Side-chain swaps in a minibinder against an SCP2 domain-containing protein

The target is an SCP2 domain-containing protein from unclassified Chloroflexota.

Target sequence, possibly one domain of the protein: MLRAVVSLSIDYLGKLCKGFDLAEEKMAKFPTPQWTQAFMDKLNHDAQYGEIARNWEGDIYLIIDPSGSLSSQVVMYFDLWHGKCRQAYVVDNLDAQKPAFTFKAPYDTMVRVMKGELHVMQALLTRKVHLEGNFTVLMRSVPVVLDFVRCAQEITDSIV

Starting binder sequence: QPEPEIAKRLRSFIELFKEEGIQAVIEFRAYAIEELSPEENLKALREKYKDMEGKEALKDILRSFYYRQPDNYEGEMSEEELEEVVAEVDDV

In silico complex, binder last:
């Protein structure tokens, strides 16, 4: 009796703790608004990103231009601060924010980055991904950039 | 007149060197090469530059970066302009 009750409680608590302690990682279709929210949730709960980016200060635009199966531009804003994403949304007007960095590329280029077929730093250095912002700051922060991309890759269920 | 993007990036390597030293520049270079893993690239680059003065290594990195740029950078910066930027390393 007592041993059986303790066993049930341990199993129940384990399931609760797993569900509570392990925020459900949402998978989403890139580049939808659902993807933008899933990515923010990922960034805020990924322990590796939190540590690597703990000193990062700089909000960004991610600008995805039409190409391939994407028929219209998608712009996403991410308020990245000390290993957290404080705000994220799809932007209707580029003038809504003045981010520290802007990353702009055609959809097909972004897809290659998401698939690991194109390294993000090579894309930046060859201008396949257009950068606005302080390049020297970016150069000091390569691990942050790589881990940001890793988080994006991990939450992407499918590509449009 | 606005400075071409390739020149701004070459100067960013110089700025990184001034603030962090040659090892930081080498580490960035290793991440930017996709032929091998970053760890393998870093080992090879450290071997390449192990007996080279920091400024000499930086000059080689600037030239390597310039000549590895894709064709869409052609005409943005001449080889003479490259060597003017490289020569700035002597004053750092």
């Amino acid at each position: 009796m007592l041993r059986a009750v303790v066993s049930l409680s341990i199993d129940y608590l384990g399931k609760l703790c797993k569900g509570f302690d392990l925020a459900e990682e949402k998978m989403a279709k890139f580049p939808t608004p659902q993807w933008t929210q899933a990515f923010m949730d990922k960034l805020n709960h990924d322990a590796q990103y939190g540590e690597i980016a703990r000193n990062w200060e700089g909000d960004i635009y991610l600008i995805i231009d039409p190409s391939g199966s994407l028929s219209s531009q998608v712009v996403m804003y991410f308020d990245l601060w000390h290993g957290k994403c404080r705000q994220a949304y799809v932007v209707d007007n580029l003038d809504a924010q003045k981010p520290a960095f802007t990353f702009k590329a055609p959809y097909d280029t972004m897809v290659r980055v998401m698939k690991g077929e194109l390294h993000v730093m090579q894309a930046l250095l060859t201008r396949k991904v257009h950068l606005e912002g302080n390049f020297t700051v970016l150069m000091r922060s390569v691990p942050v950039v790589l881990d940001f991309v890793r988080c994006a890759q991990e939450i992407t269920d499918s590509i449009v | 007149q606005p400075e071409p993007e390739i020149a701004k990036r070459l100067r960013s390597f110089i700025e990184l060197f001034k603030e962090e030293g040659i090892q930081a520049v080498i580490e960035f270079r290793a991440y930017a090469i996709e032929e091998l893993s970053p760890e393998e690239n870093l080992k090879a680059l450290r071997e390449k530059y192990k007996d080279m003065e920091g400024k000499e290594a930086l000059k080689d990195i600037l030239r390597s970066f310039y000549y590895r740029q894709p064709d869409n950078y052609e005409g943005e910066m001449s080889e003479e302009e490259l060597e003017e930027v490289v020569a700035e390393v002597d004053d750092v």

All structures and effects on binding described here are computed predictions, not laboratory measurements.

1. The first step puts phenylalanine in place of Arg29, a residue of binder helix 2 with no steady target contact. After this swap, the predicted affinity is far higher, and the variant becomes the running best. Phe29 makes no steady contact either, although binder Gln69 gains a hydrogen bond to the backbone of target Leu125. The benefit may be indirect, perhaps through the binder's own packing.

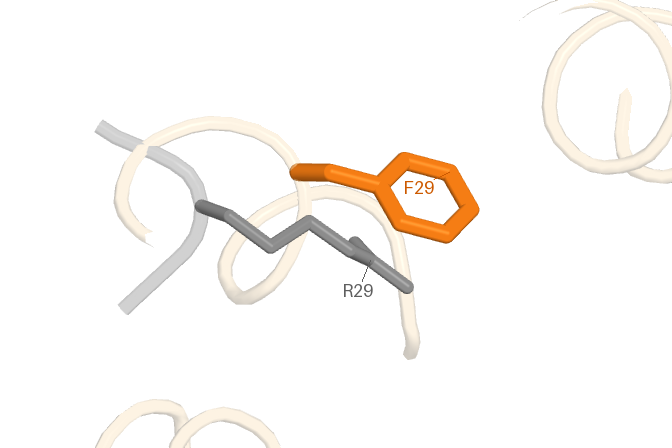
Phenylalanine (orange) in place of binder Arg29 (gray), with no target residue (otherwise blue) near enough to be drawn. In every panel, a dashed line is a polar contact in that particular model; only those that persist from model to model count as bonds in the text.

2. The binder receives arginine in place of Glu20 in helix 1 and lysine in place of loop residue Glu34. Glu20 forms a salt bridge with target Arg140, while Glu34 pairs with target Lys128 and rests against target Thr126. This variant should bind about as well as the running best, which is retained. Both salt bridges and the hydrogen bond from binder Gln69 disappear, and the new side chains only graze the target. These ion pairs seem to add little, perhaps because water competes for them.

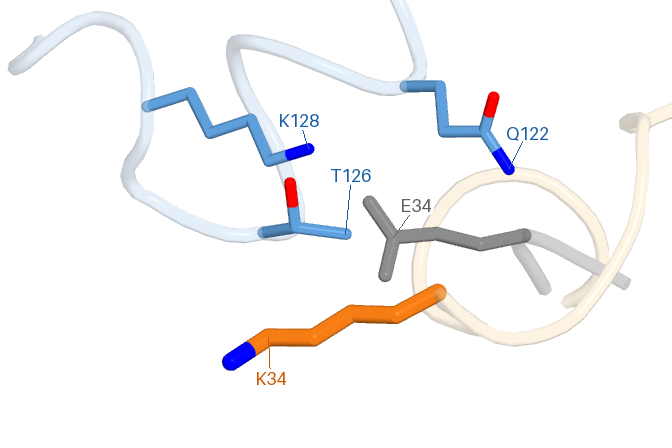
Lysine in place of binder Glu34, with target Gln122, Thr126 and Lys128.

3. Valine goes in place of Arg9 in binder helix 1. The arginine hydrogen-bonds to the backbone of target Leu124, lies against target Phe135 and sits near the like charge of target Arg127. The variant is predicted to bind less tightly than the running best and is dropped. Val9 keeps the Phe135 contact but cannot make the hydrogen bond, which probably outweighs any relief from charge repulsion.

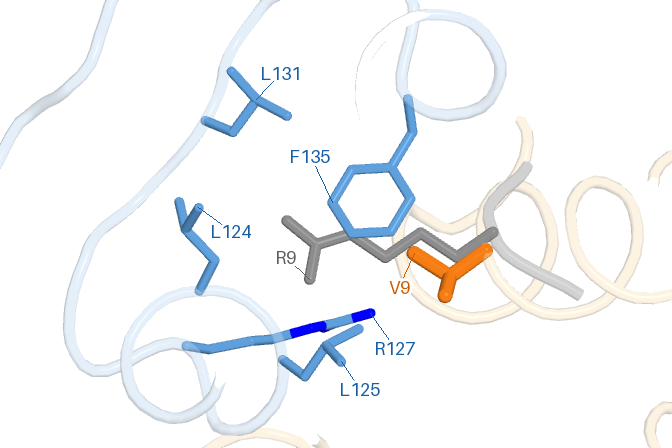
Valine in place of binder Arg9, with target Leu124, Leu125, Arg127, Leu131 and Phe135.

4. This step puts tyrosine in place of Phe13, which contacts target Met139 from binder helix 1. After the swap, the computed affinity is about the same, and the running best stands. Tyr13 still meets Met139, suggesting that either ring serves. Other contacts shift both ways: binder Ser12 reaches Met139, for example, while binder Arg9 loses its hydrogen bond.

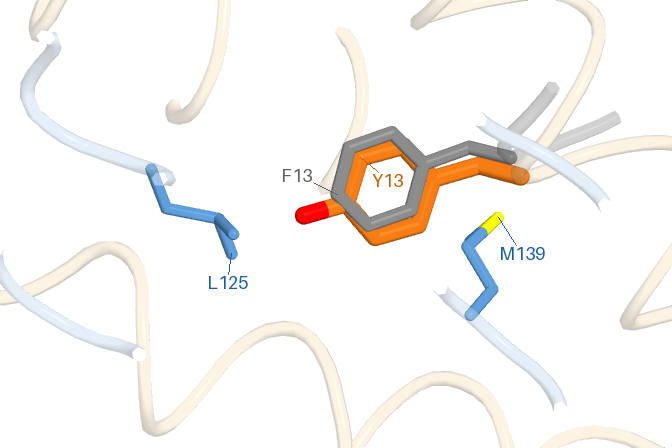
Tyrosine in place of binder Phe13, with target Leu125 and Met139.

5. Serine goes in place of Phe65, whose ring extends from binder helix 4 to target Leu125. The Ser65 variant should bind about as well as the running best and is not adopted. Serine hardly reaches Leu125, but binder Phe13 now contacts that leucine and may make up for the missing ring.

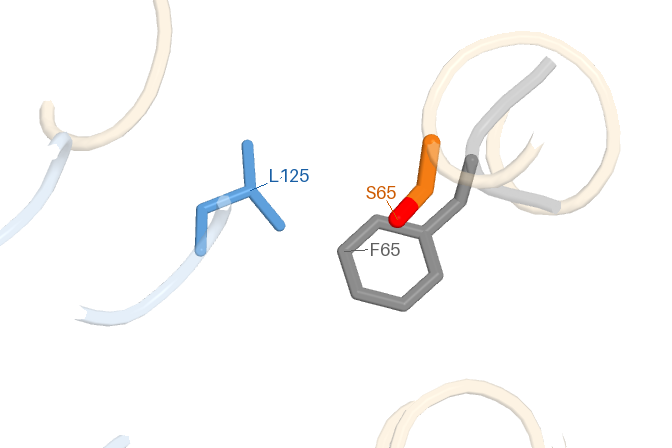
Serine in place of binder Phe65, with target Leu125.

6. The binder receives phenylalanine in place of Glu15 in helix 1 and arginine in place of Ala32 in helix 2. Glu15 only brushes target Thr136, whereas Ala32 sits against target Leu125. This variant is predicted to bind far less tightly than the running best and is discarded. It has no reliable placement on the target, so new contacts cannot be assigned. A long, charged arginine plausibly cannot fit where a methyl group meets a nonpolar surface, but neither swap is tested alone.

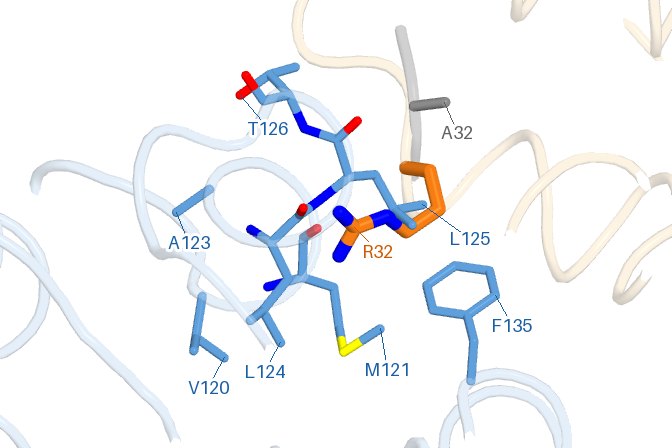
Arginine in place of binder Ala32, overlaid on the earlier design's pose, with target residues including Met121, Leu124, Leu125 and Phe135.

7. Glutamine goes in place of binder Ser12 in helix 1, and histidine in place of binder Glu34. Ser12 touches target Phe135 and Thr136 and hydrogen-bonds to the latter; Glu34 engages target Thr126 and Lys128. After these swaps, the modelled affinity is far lower, and neither is kept. Gln12 retains only Phe135, and His34 trades the glutamate's contacts for packing and a hydrogen bond with target Gln122. Since position 34 tolerates lysine in step 2, crowding at position 12 is a plausible cause, though an unproven one.

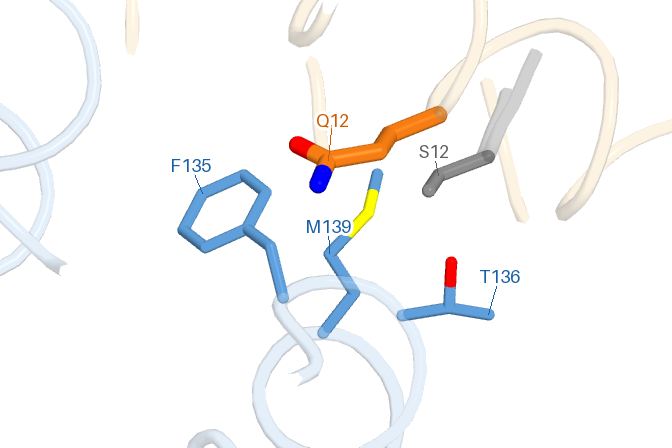
Glutamine in place of binder Ser12, with target Phe135, Thr136 and Met139.

8. This step puts threonine in place of Pro38, which leans on target His119 from binder helix 3. The Thr38 variant should bind less tightly than the running best, so proline stays. Threonine makes no steady target contact, and binder Gln69 loses its hydrogen bond to target Leu125. The rigid proline ring may both supply a contact surface and hold the nearby backbone in shape.

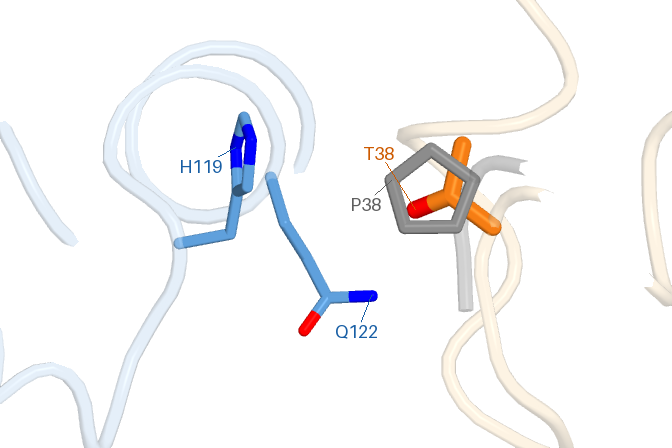
Threonine in place of binder Pro38, with target His119 and Gln122.

9. Isoleucine goes in place of Phe28 in binder helix 2, where the ring touches target Met121, Leu125, Phe135, Met139 and Val142. The variant is predicted to bind more tightly than the running best and replaces it. Ile28 keeps only Leu125 and Met139, but binder Tyr31 gains contacts with target Gln122 and Leu125. A smaller nonpolar side chain may let the helix settle more favorably against this hydrophobic patch.

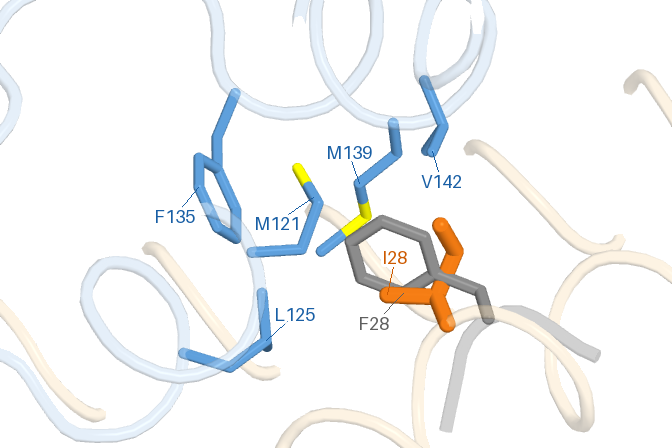
Isoleucine in place of binder Phe28, with target Met121, Leu125, Phe135, Met139 and Val142.

10. The binder receives glutamate in place of Ser12, which in the running best now contacts only target Phe135. After this swap, the predicted affinity is lower, and serine is retained. Glu12 still meets Phe135, but binder Glu5 loses target Arg127 and binder Phe13 loses target Met139, while contacts form farther along helix 1. As with glutamine, the longer side chain may displace the helix.

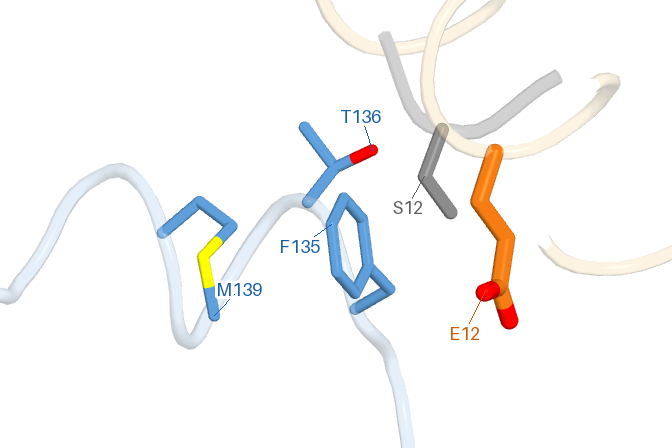
Glutamate in place of binder Ser12, with target Phe135, Thr136 and Met139.

11. Aspartate goes in place of Glu19 in binder helix 1, which lies against target Arg140 and forms a salt bridge with it. The Asp19 variant should bind about as well as the running best and is not carried forward. The shorter acid keeps the salt bridge without the packing, which suggests that this packing matters little.

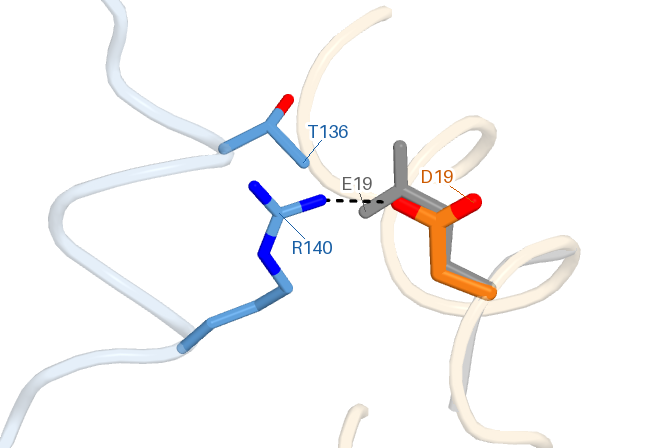
Aspartate in place of binder Glu19, with target Thr136 and Arg140.

12. The binder receives glutamine in place of Glu19, the partner of target Arg140, and tyrosine in place of Ala24, a helix 2 residue with no steady target contact. The variant is predicted to bind more tightly and becomes the running best. Gln19 hydrogen-bonds to Arg140, while Tyr24 lies against target Met139 and hydrogen-bonds to its backbone. Binder Leu16 gains target Thr136 and Arg140, and the backbone of binder Leu36 bonds to target Gln122, although binder Phe13 and Ile28 lose some packing. The tyrosine's added reach could explain the gain, but the two swaps are not separated.

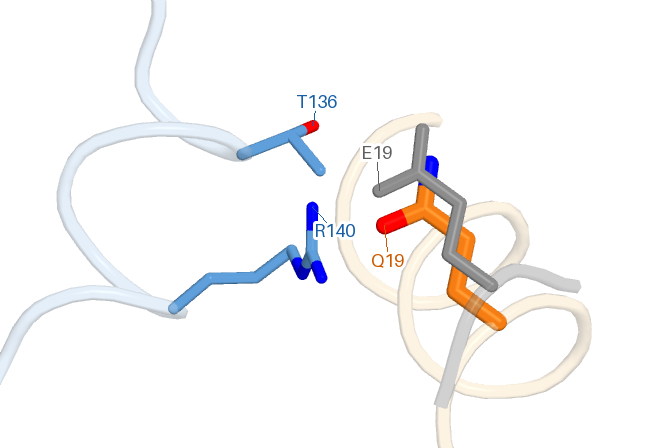
Glutamine in place of binder Glu19, with target Thr136 and Arg140.

13. This step puts phenylalanine in place of Tyr73, a binder loop residue resting on target Arg127. After the swap, the computed affinity is about the same, and tyrosine stays. Phe73 preserves the contact, so the hydroxyl group appears dispensable.

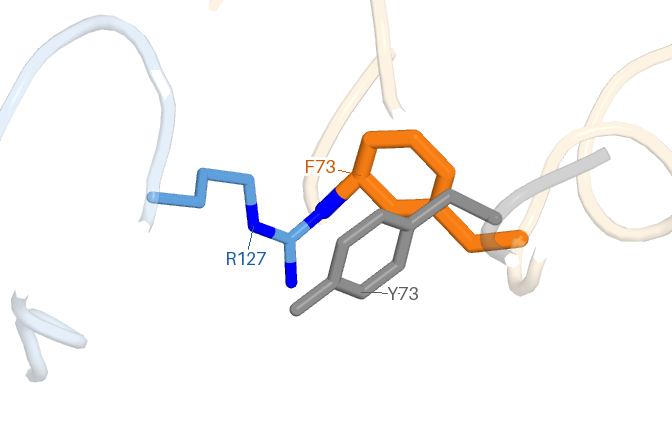
Phenylalanine in place of binder Tyr73, with target Arg127.

14. Arginine goes in place of the same binder Tyr73, beside target Arg127. The Arg73 variant should bind about as well as the running best, which is unchanged. Arg73 has no steady target contact, while binder Arg9 now lies against Arg127. Either the ring contributes little or the new contact offsets its loss.

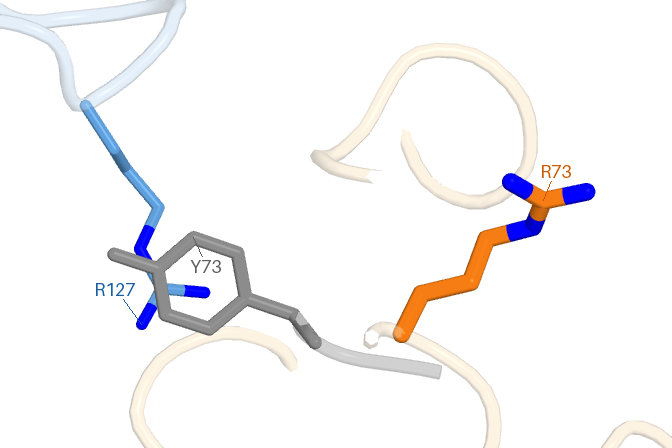
Arginine in place of binder Tyr73, with target Arg127.

15. The binder receives phenylalanine in place of Leu36, a loop residue whose backbone hydrogen-bonds to target Gln122. The variant is predicted to bind about as tightly as the running best and is set aside. Phe36 makes the same bond, as is reasonable for an interaction that does not use the side chain.

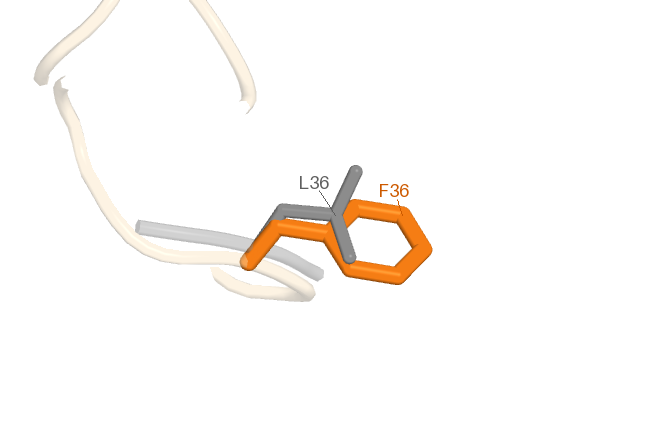
Phenylalanine in place of binder Leu36, with no target residue near enough to be drawn.

16. Tyrosines go in place of binder loop residues Glu34 and Glu76. Glu34 touches target Thr126 and pairs with target Lys128, and Glu76 pairs with target Arg127. After these swaps, the modelled affinity is lower, and both are dropped. Tyr34 rests on Lys128 and hydrogen-bonds to target Arg112, Tyr76 has no steady contact, and binder Glu5 loses Arg127. Removing both salt bridges beside this basic patch may be responsible, as may the added bulk; neither swap can be singled out.

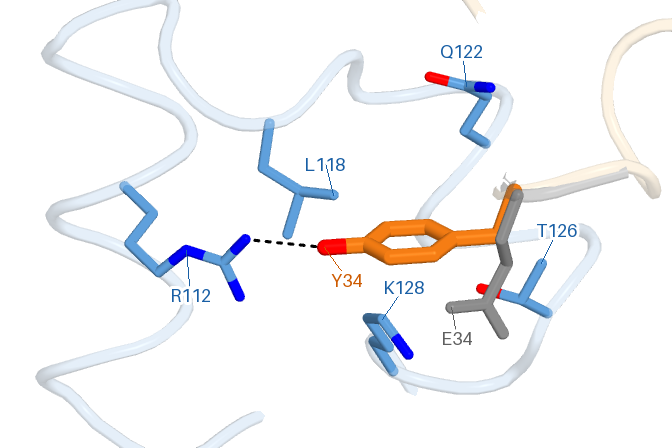
Tyrosine in place of binder Glu34, with target Arg112, Leu118, Gln122, Thr126 and Lys128.

17. This step puts histidine in place of binder Gln19, which hydrogen-bonds to target Arg140. The His19 variant should bind about as well as the running best, and glutamine is kept. Histidine lies against Arg140 without the hydrogen bond, suggesting that this position accepts several kinds of polar side chain.

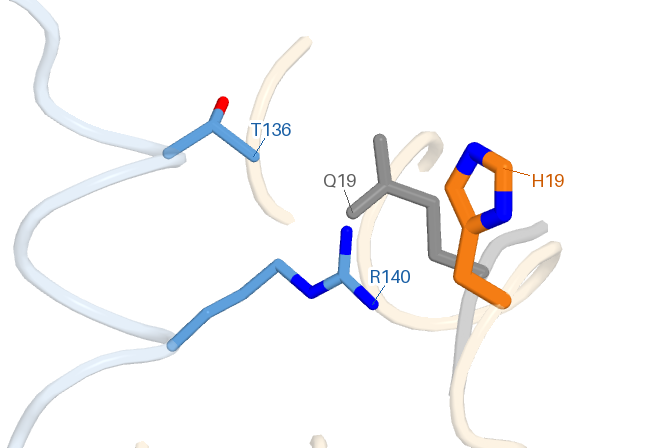
Histidine in place of binder Gln19, with target Thr136 and Arg140.

18. Aspartate goes in place of binder Glu34, which contacts target Thr126 and forms a salt bridge with target Lys128. The variant is predicted to bind about as tightly as the running best and is not adopted. Asp34 preserves both interactions, so the loop apparently accommodates a shorter acid.

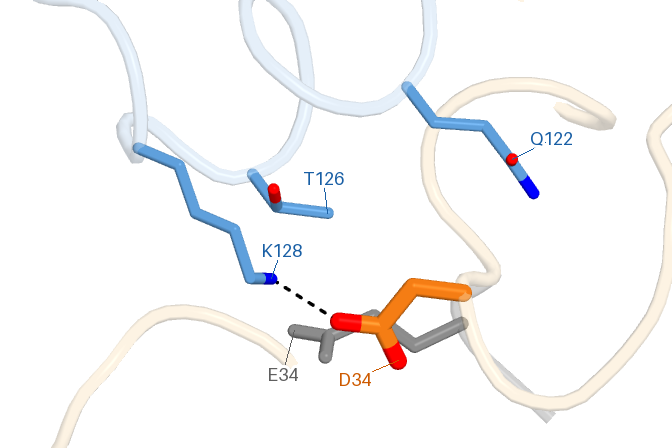
Aspartate in place of binder Glu34, with target Gln122, Thr126 and Lys128.

The best design overall comes from step 12 and is predicted to bind far more tightly than the start. It carries glutamine in place of Glu19, tyrosine in place of Ala24, isoleucine in place of Phe28 and phenylalanine in place of Arg29.

Final binder sequence: QPEPEIAKRLRSFIELFKQEGIQYVIEIFAYAIEELSPEENLKALREKYKDMEGKEALKDILRSFYYRQPDNYEGEMSEEELEEVVAEVDDV

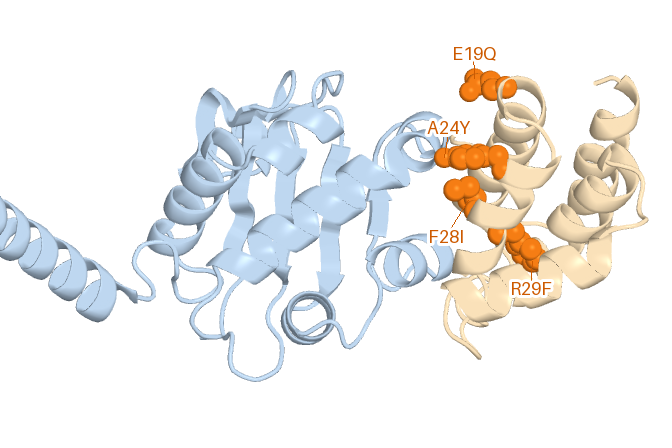
The final complex, with the target pale blue, the binder pale orange and the side chains that differ from the start as orange spheres.

The predictions favor a binder that covers target Leu125, Phe135 and Met139 with closely fitted side chains. In binder helix 2, this means isoleucine over phenylalanine at 28, alongside the broad contact of Tyr31 and probably a small residue at 32. Phenylalanine is strongly preferred to arginine at 29, despite having no steady target contact. In binder helix 1, the predictions favor Arg9, which reaches the target backbone, and a small serine at 12. Binder Gln19 and Tyr24 are favored as a pair, engaging target Arg140 and Met139, and binder Pro38 is favored against target His119.

Binder positions 13, 19, 36, 65 and 73 tolerate the single swaps tried. Acidic binder residues at 20, 34 and 76 complement target Arg140, Lys128 and Arg127, respectively, although the first two salt bridges appear dispensable. The binder swaps to avoid, by these predictions, are valine at 9, glutamate at 12 and threonine at 38, together with the pairs Phe15 with Arg32, Gln12 with His34, and Tyr34 with Tyr76.